# A nanobody at a helical surface of the HamA C-terminal domain

A phenylalanine stands on one of the target's helices, offering an aromatic ring between a nearby lysine and a glutamate. It belongs to an Acinetobacter protein, the anti-bacteriophage protein A/HamA C-terminal domain-containing protein, paired here with a 122-residue nanobody. No binding measurements enter this account; every structure and outcome is predicted.

Target: MIESLCTLAEIQLDQHNFKVLELKDENFDALKNILVSEFPETYLSKSSFERTMSLLGQQAAYSKLKSKFPKGKKLRSGDVGEVISRTYIEKHLDYVVPIKKLQWRDHREMAMRGDDVIAIKIDGDDINFIKCEAKSVQSLNKKTLLEARKELDQHDGKPSPHSLDFIIERLYEIKNDELAEKLETHKYHKRIRKQDFSHLLFVFTKSNPNSLQKDAFEAYKGDFCQISVGLKTAKHQELVTSVFEELNSQYE

Starting nanobody: QVQLQESGGGLVQPGGSLRLSCAASGFTGRILNMSWVRQAPGEGREWVSRIFIAFGLTYYADSVKGRFTIARDNVKNTLYLLMDSLKSDDTAVYYCARDVYDSSTRKTEEYWGQGTQVTVSS

Backbone model:
């Protein structure tokens, strides 16, 4: 669990919640290992890996997976931010992120148009949503927080219609027809309302979130429930580098 | 020196259970998969189960599906085979094996343990 690896401070402000997590130095490798285990499915489906292995053998399947790993530092850092935030959502917020959009990074403009990260929780007949923005930066600054707020506020704070359609179509493709049908029915029969959404801002940084990120959290005056999480580590860039060094070593 | 050492074999009655372990040491290359293979007296080797490092994918021979479970512990560098509902036909020496890729030689090598005896007898 990510929270058990960290010290935790928490602020509740009406319906809004801010958490500051600081990774304990002795738990660097534990967090790295959690992330490394999450990365294969981030980029390639299990069924695609199995199919390649069945047709072409295990070495070809491993090579196909490795070919999906980005090489640039900025892209790697952003991908780590996305994976940490997804892991946090699923392990600590009891939501699911049903579509790992980076599996489609190379072929569809839908994924390239800044499609939102959307988490989903079924609650009886209702569906609750999290619109997520993740930032992975060594030094946190006001510009980064303003950009994150701008991204979350797009489309009146809701996901773009394109993002929901992308998710529904991808769910049918992976044969999760039950969830796809629930989402499609919900979209056509109910308006998606602000009260059905929370926003998540996840910041992974070397900086102290308990300053700028706290200020941004307290300054929010909009209508959406805000969840703000700052994960501080003294070795931010080292963690990003170590994750990809381990992935390269495991998947050649 | 690289080593694979099986343990946990023994004598058990039909319908019983055993857990086999395979401890590994000295490996430096990238592990691609780990497997259990068995050999009954007078028979050829029969493939039992395999686990791939990627995604943790598991495969089982039809003769053991639903009765055996392969698992690994990365921290202890140990492979397990949990065997339930054992039958007399499961009597064999059980070997662990693994394929390891060495990037410096660009070769995949197969390594085997010494085996552990499982006897299912009423």
């Amino acid at each position: 669990m990510i929270e058990s690896l960290c010290t935790l401070a928490e602020i509740q402000l009406d319906q809004h919640n801010f958490k500051v997590l600081e990774l304990k130095d002795e738990n660097f490798d534990a967090l790295k290992n959690i992330l490394v285990s999450e990365f294969p499915e981030t980029y390639l489906s299990k069924s695609s890996f199995e199919r390649t292995m069945s047709l072409l053998g295990q070495q070809a399947a491993y090579s196909k997976l490795k070919s999906k790993f980005p090489k640039g530092k900025k892209l790697r850092s952003g991908d780590v931010g996305e994976v940490i935030s997804r892991t946090y959502i699923e392990k600590h917020l009891d939501y699911v992120v049903p579509i790992k959009k980076l599996q489609w990074r190379d072929h569809r403009e839908m994924a390239m148009r800044g499609d939102d990260v959307i988490a989903i929780k079924i609650d009886g007949d209702d569906i609750n949503f999290i619109k997520c923005e993740a930032k992975s930066v060594q030094s946190l600054n006001k510009k980064t927080l303003l950009e994150a707020r701008k991204e979350l506020d797009q489309h009146d704070g809701k996901p773009s219609p394109h993002s929901l359609d992308f998710i529904i179509e991808r769910l049918y493709e992976i044969k999760n027809d039950e969830l796809a049908e629930k989402l499609e029915t919900h979209k056509y029969h109910k308006r998606i309302r602000k009260q059905d959404f929370s926003h998540l801002l996840f910041v992974f940084t070397k900086s102290n979130p308990n300053s700028l990120q706290k200020d941004a959290f307290e300054a929010y005056k909009g209508d959406f429930c805000q969840i703000s999480v700052g994960l501080k580590t003294a070795k931010h860039q080292e963690l990003v580098t170590s994750v990809f060094e381990e992935l390269n070593s495991q998947y050649e | 020196q690289v080593q694979l050492q099986e343990s946990g074999g023994g004598l058990v009655q039909p319908g019983g259970s055993l857990r086999l372990s395979c401890a590994a040491s000295g490996f430096t290359g990238r592990i691609l998969n780990m497997s259990w293979v068995r050999q009954a007296p007078g028979e050829g080797r029969e493939w039992v189960s395999r686990i791939f490092i990627a995604f943790g994918l598991t495969y089982y021979a039809d003769s053991v599906k639903g009765r055996f479970t392969i698992a690994r512990d990365n921290v202890k560098n140990t492979l397990y085979l949990l065997m339930d509902s054992l039958k007399s036909d499961d009597t064999a020496v059980y070997y662990c094996a693994r394929d390891v890729y060495d990037s410096s030689t660009r070769k995949t090598e197969e390594y085997w343990g010494q085996g552990t005896q499982v006897t299912v007898s009423s």

Numbering is sequential along each chain, with no antibody scheme applied. All substitutions are in the binder's recognition loops, CDR1 to CDR3.

## 1. Phe52→Trp and Phe55→Ile

Two changes are made to CDR2: Phe52→Trp and Phe55→Ile. Phe52 rests against target Met53 and Gln58, while Phe55 covers target Pro40, Glu41, Leu44, Ser45, Lys46 and Phe49. The predicted outcome for binding is a steep decline.

The mutant cannot be placed reliably on the target, so no contacts explain the loss. The starting sequence remains the working design.

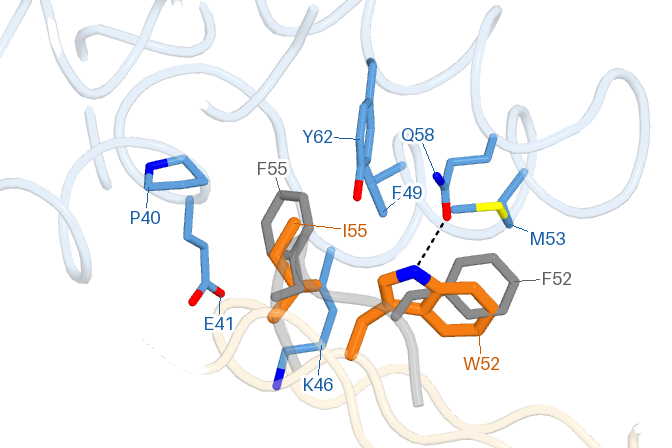
Phe52→Trp and Phe55→Ile, with old side chains gray, new ones orange, and target residues including Pro40, Phe49 and Met53 blue. In every panel, a dashed line is a polar contact in that particular model; the discussion ignores those that don't recur across predictions.

## 2. Ala54→Val

Ala54 in CDR2 touches target Phe49, Tyr62 and Tyr251, and its backbone hydrogen-bonds to Tyr62. The call for Ala54→Val is that predicted binding is up.

Valine lies against target Pro40 and Phe49, and the nanobody shifts. Binder Arg30 leaves the target's last residues, gaining a salt bridge to target Glu246 and hydrogen bonds to target Asn33 and Gln250. The benefit may owe as much to this repositioning as to the added nonpolar bulk. Val54 is carried forward.

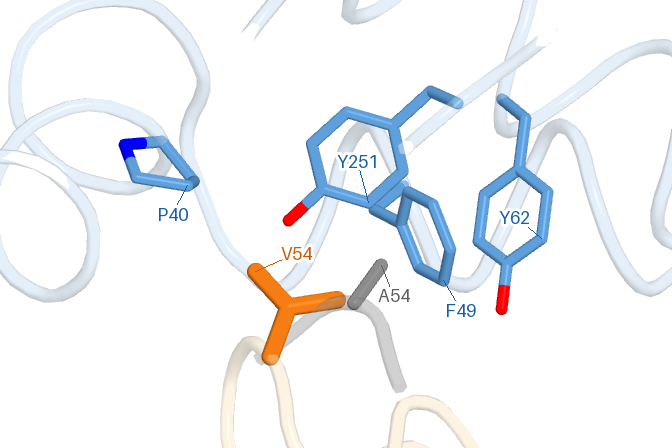
Ala54→Val beside target Pro40, Phe49, Tyr62 and Tyr251.

## 3. Leu32→Trp and Tyr59→Phe

Leu32 in CDR1 now meets target Gln250, and Tyr59 in CDR2 meets target Met53. Against the working design, the mutant with Leu32→Trp and Tyr59→Phe ranks far lower for predicted binding.

Tryptophan only grazes Gln250, phenylalanine finds no lasting partner, and binder Arg30 and Tyr101 lose hydrogen bonds to target Gln250 and Ser249. The bulky indole may disturb this polar patch, although neither substitution is tested alone. Both are dropped.

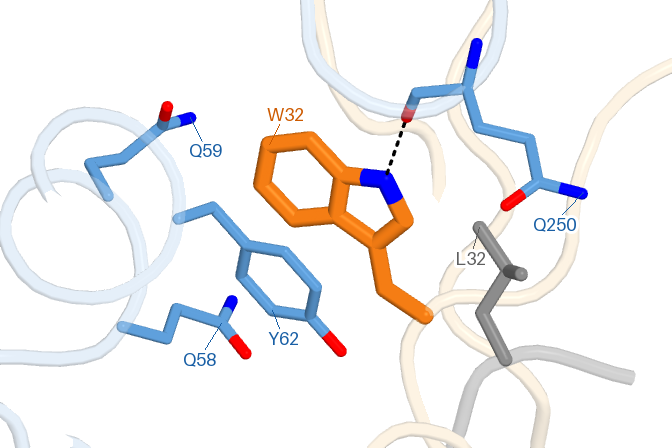
Leu32→Trp with target Gln58, Gln59, Tyr62 and Gln250.

## 4. Phe52→Asn and Tyr59→Leu

Binder Phe52 sits among target Phe49, Met53, Gln58 and Tyr62, sharing Met53 with binder Tyr59. With Phe52→Asn and Tyr59→Leu, the modelled hold on the target is about unchanged.

Asparagine keeps only Phe49, but leucine reaches target Glu50 as well as Met53, and neighboring contacts rearrange. Gains may offset losses. The working design stays as it is.

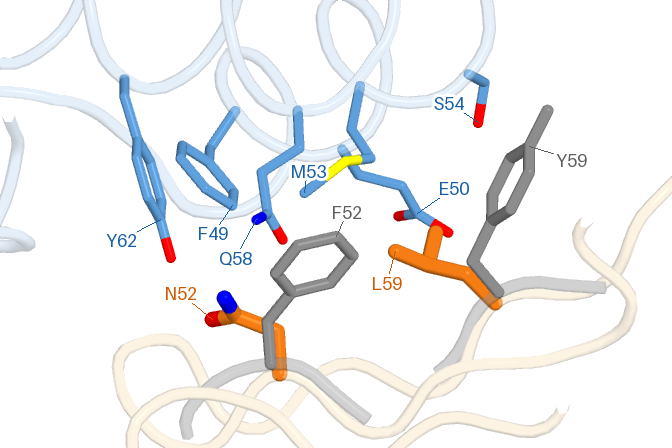
Phe52→Asn and Tyr59→Leu near target Phe49, Glu50, Met53 and Gln58.

## 5. Asp99→Glu and Thr108→Val

In CDR3, Asp99 hydrogen-bonds to target Gln58, and Thr108 to the backbone of target Gln250. After Asp99→Glu and Thr108→Val, predicted binding deteriorates sharply.

Both bonds disappear, as does one from binder Ser103 to target Glu246. Valine lacks threonine's hydroxyl, a plausible cost, though the two effects cannot be separated. The mutant is set aside.

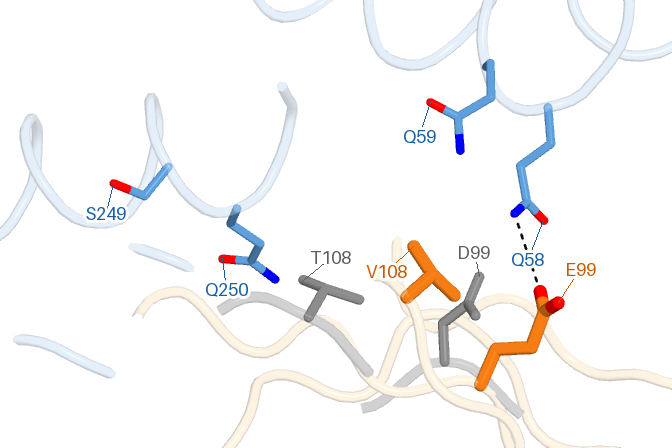
Asp99→Glu and Thr108→Val with target Gln58, Gln59, Ser249 and Gln250.

## 6. Phe52→Tyr and Val54→Phe

The binder receives Phe52→Tyr, at the ring lying among target Phe49, Met53, Gln58 and Tyr62, and Val54→Phe, at the residue touching target Pro40 and Phe49. The computed outcome is a large decline in binding.

Tyrosine hydrogen-bonds to Gln58 but leaves Phe49 and Tyr62. Phe54 adds target Tyr251, while binder Ser103 loses its bond to target Glu246. Enlarging two nearby side chains may unseat the loop. Neither is kept.

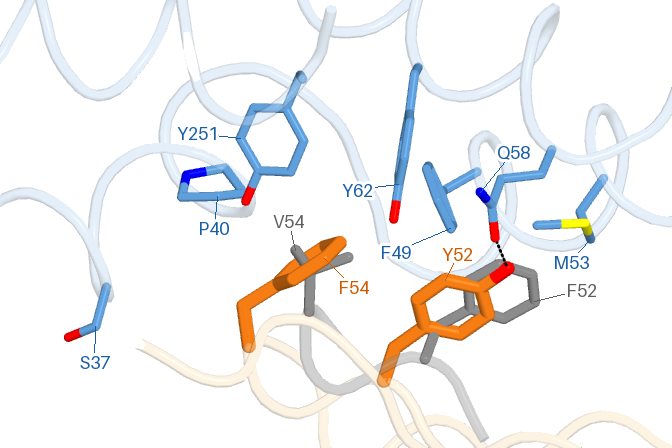
Phe52→Tyr and Val54→Phe among target Pro40, Phe49, Gln58 and Tyr251.

## 7. Phe55→Leu

Binder Phe55 still spans target Pro40, Glu41, Leu44, Ser45, Lys46 and Phe49. For Phe55→Leu, the prediction is that binding is down.

Leucine retains most of these partners but loses Leu44 and Ser45. The smaller side chain probably covers this surface less completely, and the working design keeps phenylalanine.

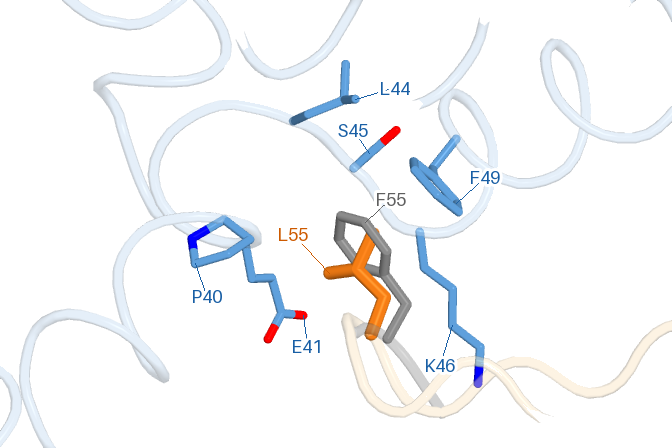
Phe55→Leu against target Pro40, Leu44, Ser45 and Phe49.

## 8. Leu57→Ala and Thr58→Ile

In CDR2, Leu57 leans on target Lys46, Phe49 and Glu50, while Thr58 has no stable target contact. Compared with the working design, the mutant carrying Leu57→Ala and Thr58→Ile ranks higher for predicted binding.

Alanine keeps Phe49 and Glu50, and isoleucine just brushes Glu50. These contacts do not readily explain the gain, though less hydrophobic bulk beside charged residues might help. Both substitutions are adopted.

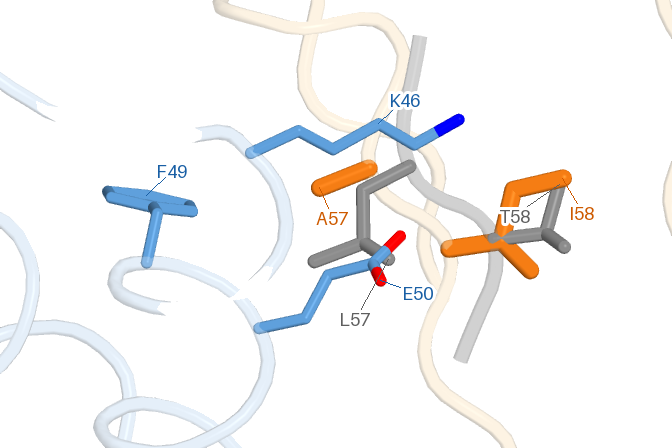
Leu57→Ala and Thr58→Ile beside target Lys46, Phe49 and Glu50.

## 9. Ala57→His and Arg106→Asn

Binder Ala57 touches target Phe49 and Glu50, and Arg106 in CDR3 forms a salt bridge with target Glu245. With Ala57→His and Arg106→Asn, the predicted hold loosens greatly.

No dependable bound arrangement emerges. Crowding by histidine and loss of the charge pair are both possible causes. The working design is unchanged.

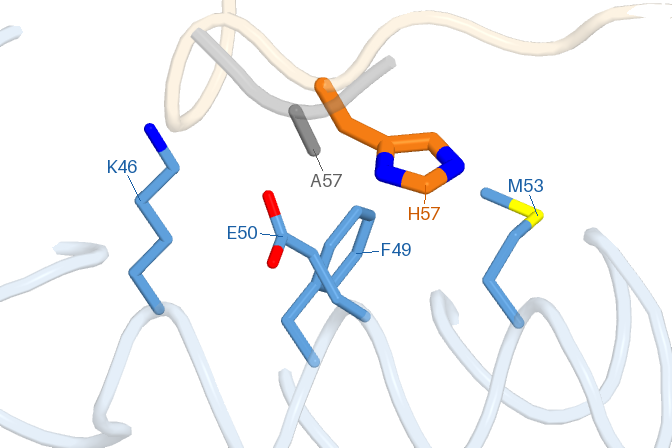
Ala57→His with target Lys46, Phe49, Glu50 and Met53.

## 10. Asp99→Trp and Tyr101→Gly

Binder Asp99 now only skims target Gln58. Tyr101, also in CDR3, lies along target Glu246, Ser249 and Gln250, hydrogen-bonding to Ser249. After Asp99→Trp and Tyr101→Gly, computed binding deteriorates severely.

Tryptophan scarcely reaches target Gln58 and Gln59, and glycine holds none of tyrosine's contacts. Binder Arg30 loses its bond to Gln250, and binder Arg106 its salt bridge, suggesting that the tyrosine may support a wider polar network. Neither substitution is retained.

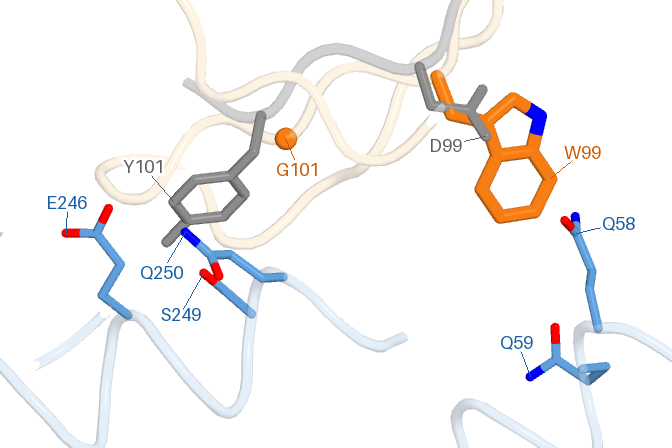
Asp99→Trp and Tyr101→Gly near target Gln58, Glu246, Ser249 and Gln250.

## 11. Val54→Met and Asp99→Glu

The next changes to the binder are Val54→Met and Asp99→Glu. Valine contacts target Pro40, Phe49 and Tyr251, while aspartate hardly reaches target Gln58. The predicted outcome for binding is an improvement.

Flexible methionine keeps valine's partners and extends to target Tyr62 and Leu65, and the longer glutamate hydrogen-bonds to Gln58. Either could contribute. Glutamate makes no such bond in mutant 5, so its value probably depends on its surroundings. Both join the working design.

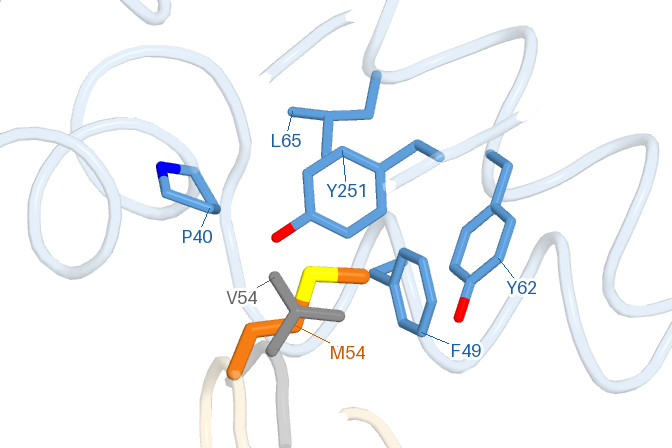
Val54→Met among target Pro40, Phe49, Tyr62, Leu65 and Tyr251.

## 12. Phe55→Leu and Gly56→Arg

Binder Phe55 covers its patch between target Pro40 and Phe49, and the adjacent Gly56 lightly touches target Lys46 and Glu50. The call for Phe55→Leu with Gly56→Arg is that expected binding is up.

Leucine contacts only Pro40 and Phe49, while arginine forms a salt bridge with target Glu41. Binder Met54 trades target Phe49, Tyr62 and Leu65 for Ser37. Since leucine alone is unfavorable in mutant 7, the charge pair is the likelier source of the gain, although the background has changed. Both are carried forward.

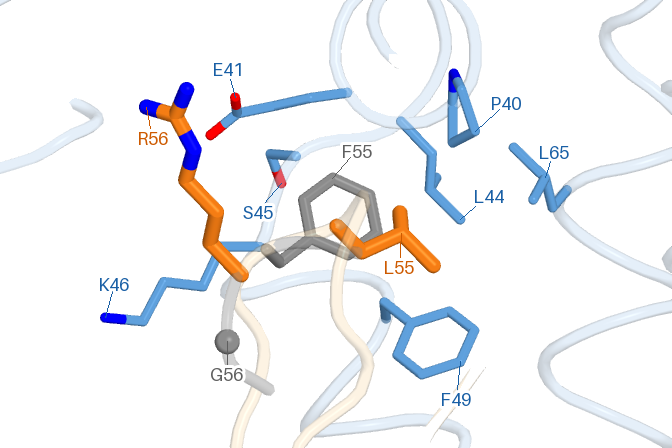
Phe55→Leu and Gly56→Arg beside target Pro40, Glu41, Lys46 and Phe49.

## 13. Arg30→Lys and Phe52→Tyr

Arg30 in CDR1 touches target Val36, hydrogen-bonds to target Asn33 and Gln250, and pairs with target Glu246. Binder Phe52 contacts target Phe49, Met53, Gln58 and Tyr62. Set against the working design, the mutant with Arg30→Lys and Phe52→Tyr ranks much lower for predicted binding.

Tyrosine preserves the ring's contacts and adds a hydrogen bond to Gln58, whereas lysine keeps only the salt bridge. A single amine probably cannot replace arginine's branched array of hydrogen-bond donors, though tyrosine may share the cost. Both are discarded.

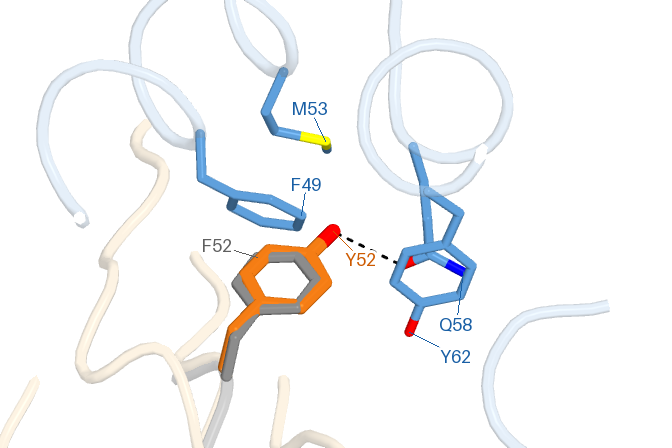
Phe52→Tyr among target Phe49, Met53, Gln58 and Tyr62.

## 14. Arg30→Lys and Leu55→Gln

Binder Arg30 links target Asn33, Val36, Glu246 and Gln250, and binder Leu55 rests on target Pro40 and Phe49. With Arg30→Lys and Leu55→Gln, the modelled hold loosens drastically.

The mutant's placement is too uncertain to assign contacts. Lysine may again forfeit hydrogen bonds, and a polar amide may suit the two nonpolar rings poorly. The working design stands.

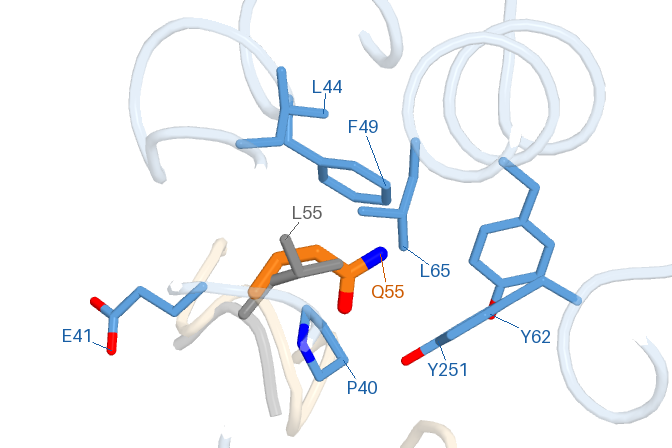
Leu55→Gln, laid onto the earlier design's pose, near target Pro40, Glu41, Leu44 and Phe49.

## What the predictions favor

The best design is mutant 12, predicted to bind far better than the start. It carries Ala54→Met, Phe55→Leu, Gly56→Arg, Leu57→Ala, Thr58→Ile and Asp99→Glu, and its interface is modelled with confidence.

Final nanobody: QVQLQESGGGLVQPGGSLRLSCAASGFTGRILNMSWVRQAPGEGREWVSRIFIMLRAIYYADSVKGRFTIARDNVKNTLYLLMDSLKSDDTAVYYCAREVYDSSTRKTEEYWGQGTQVTVSS

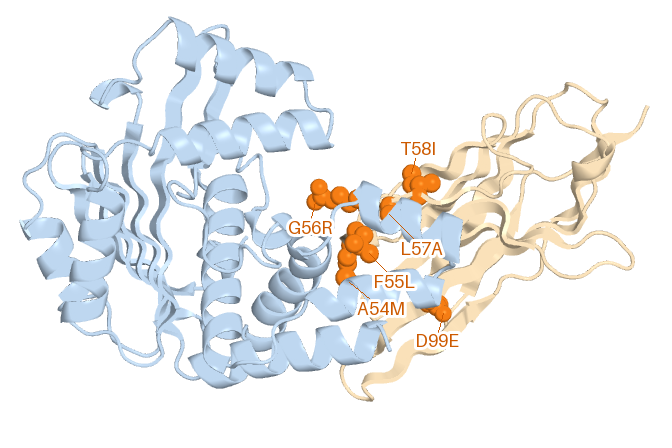
The whole final complex, with the target pale blue, the binder pale orange and side chains that differ from the start as orange spheres.

The predictions favor a nonpolar CDR2 face over target Pro40, Phe49 and Met53. The binder supplies Phe52, a medium-sized hydrophobic residue at 54, Tyr59, and a small residue at 57 alongside Ile58. Position 55 takes phenylalanine, or leucine when Arg56 pairs with target Glu41.

Around this face, they favor specific polar partners. Binder Arg30, Tyr101, Ser103 and Arg106 engage the target's terminal helix from Glu245 to Gln250, while binder Arg50 and Glu99 hydrogen-bond to target Gln58.

They disfavor larger rings at binder positions 32 and 52, a polar residue at 55, and removal of the hydrogen-bonding groups of Arg30, Tyr101, Arg106 or Thr108. Each of these cautions comes from paired substitutions, so the cost of any one change remains an inference.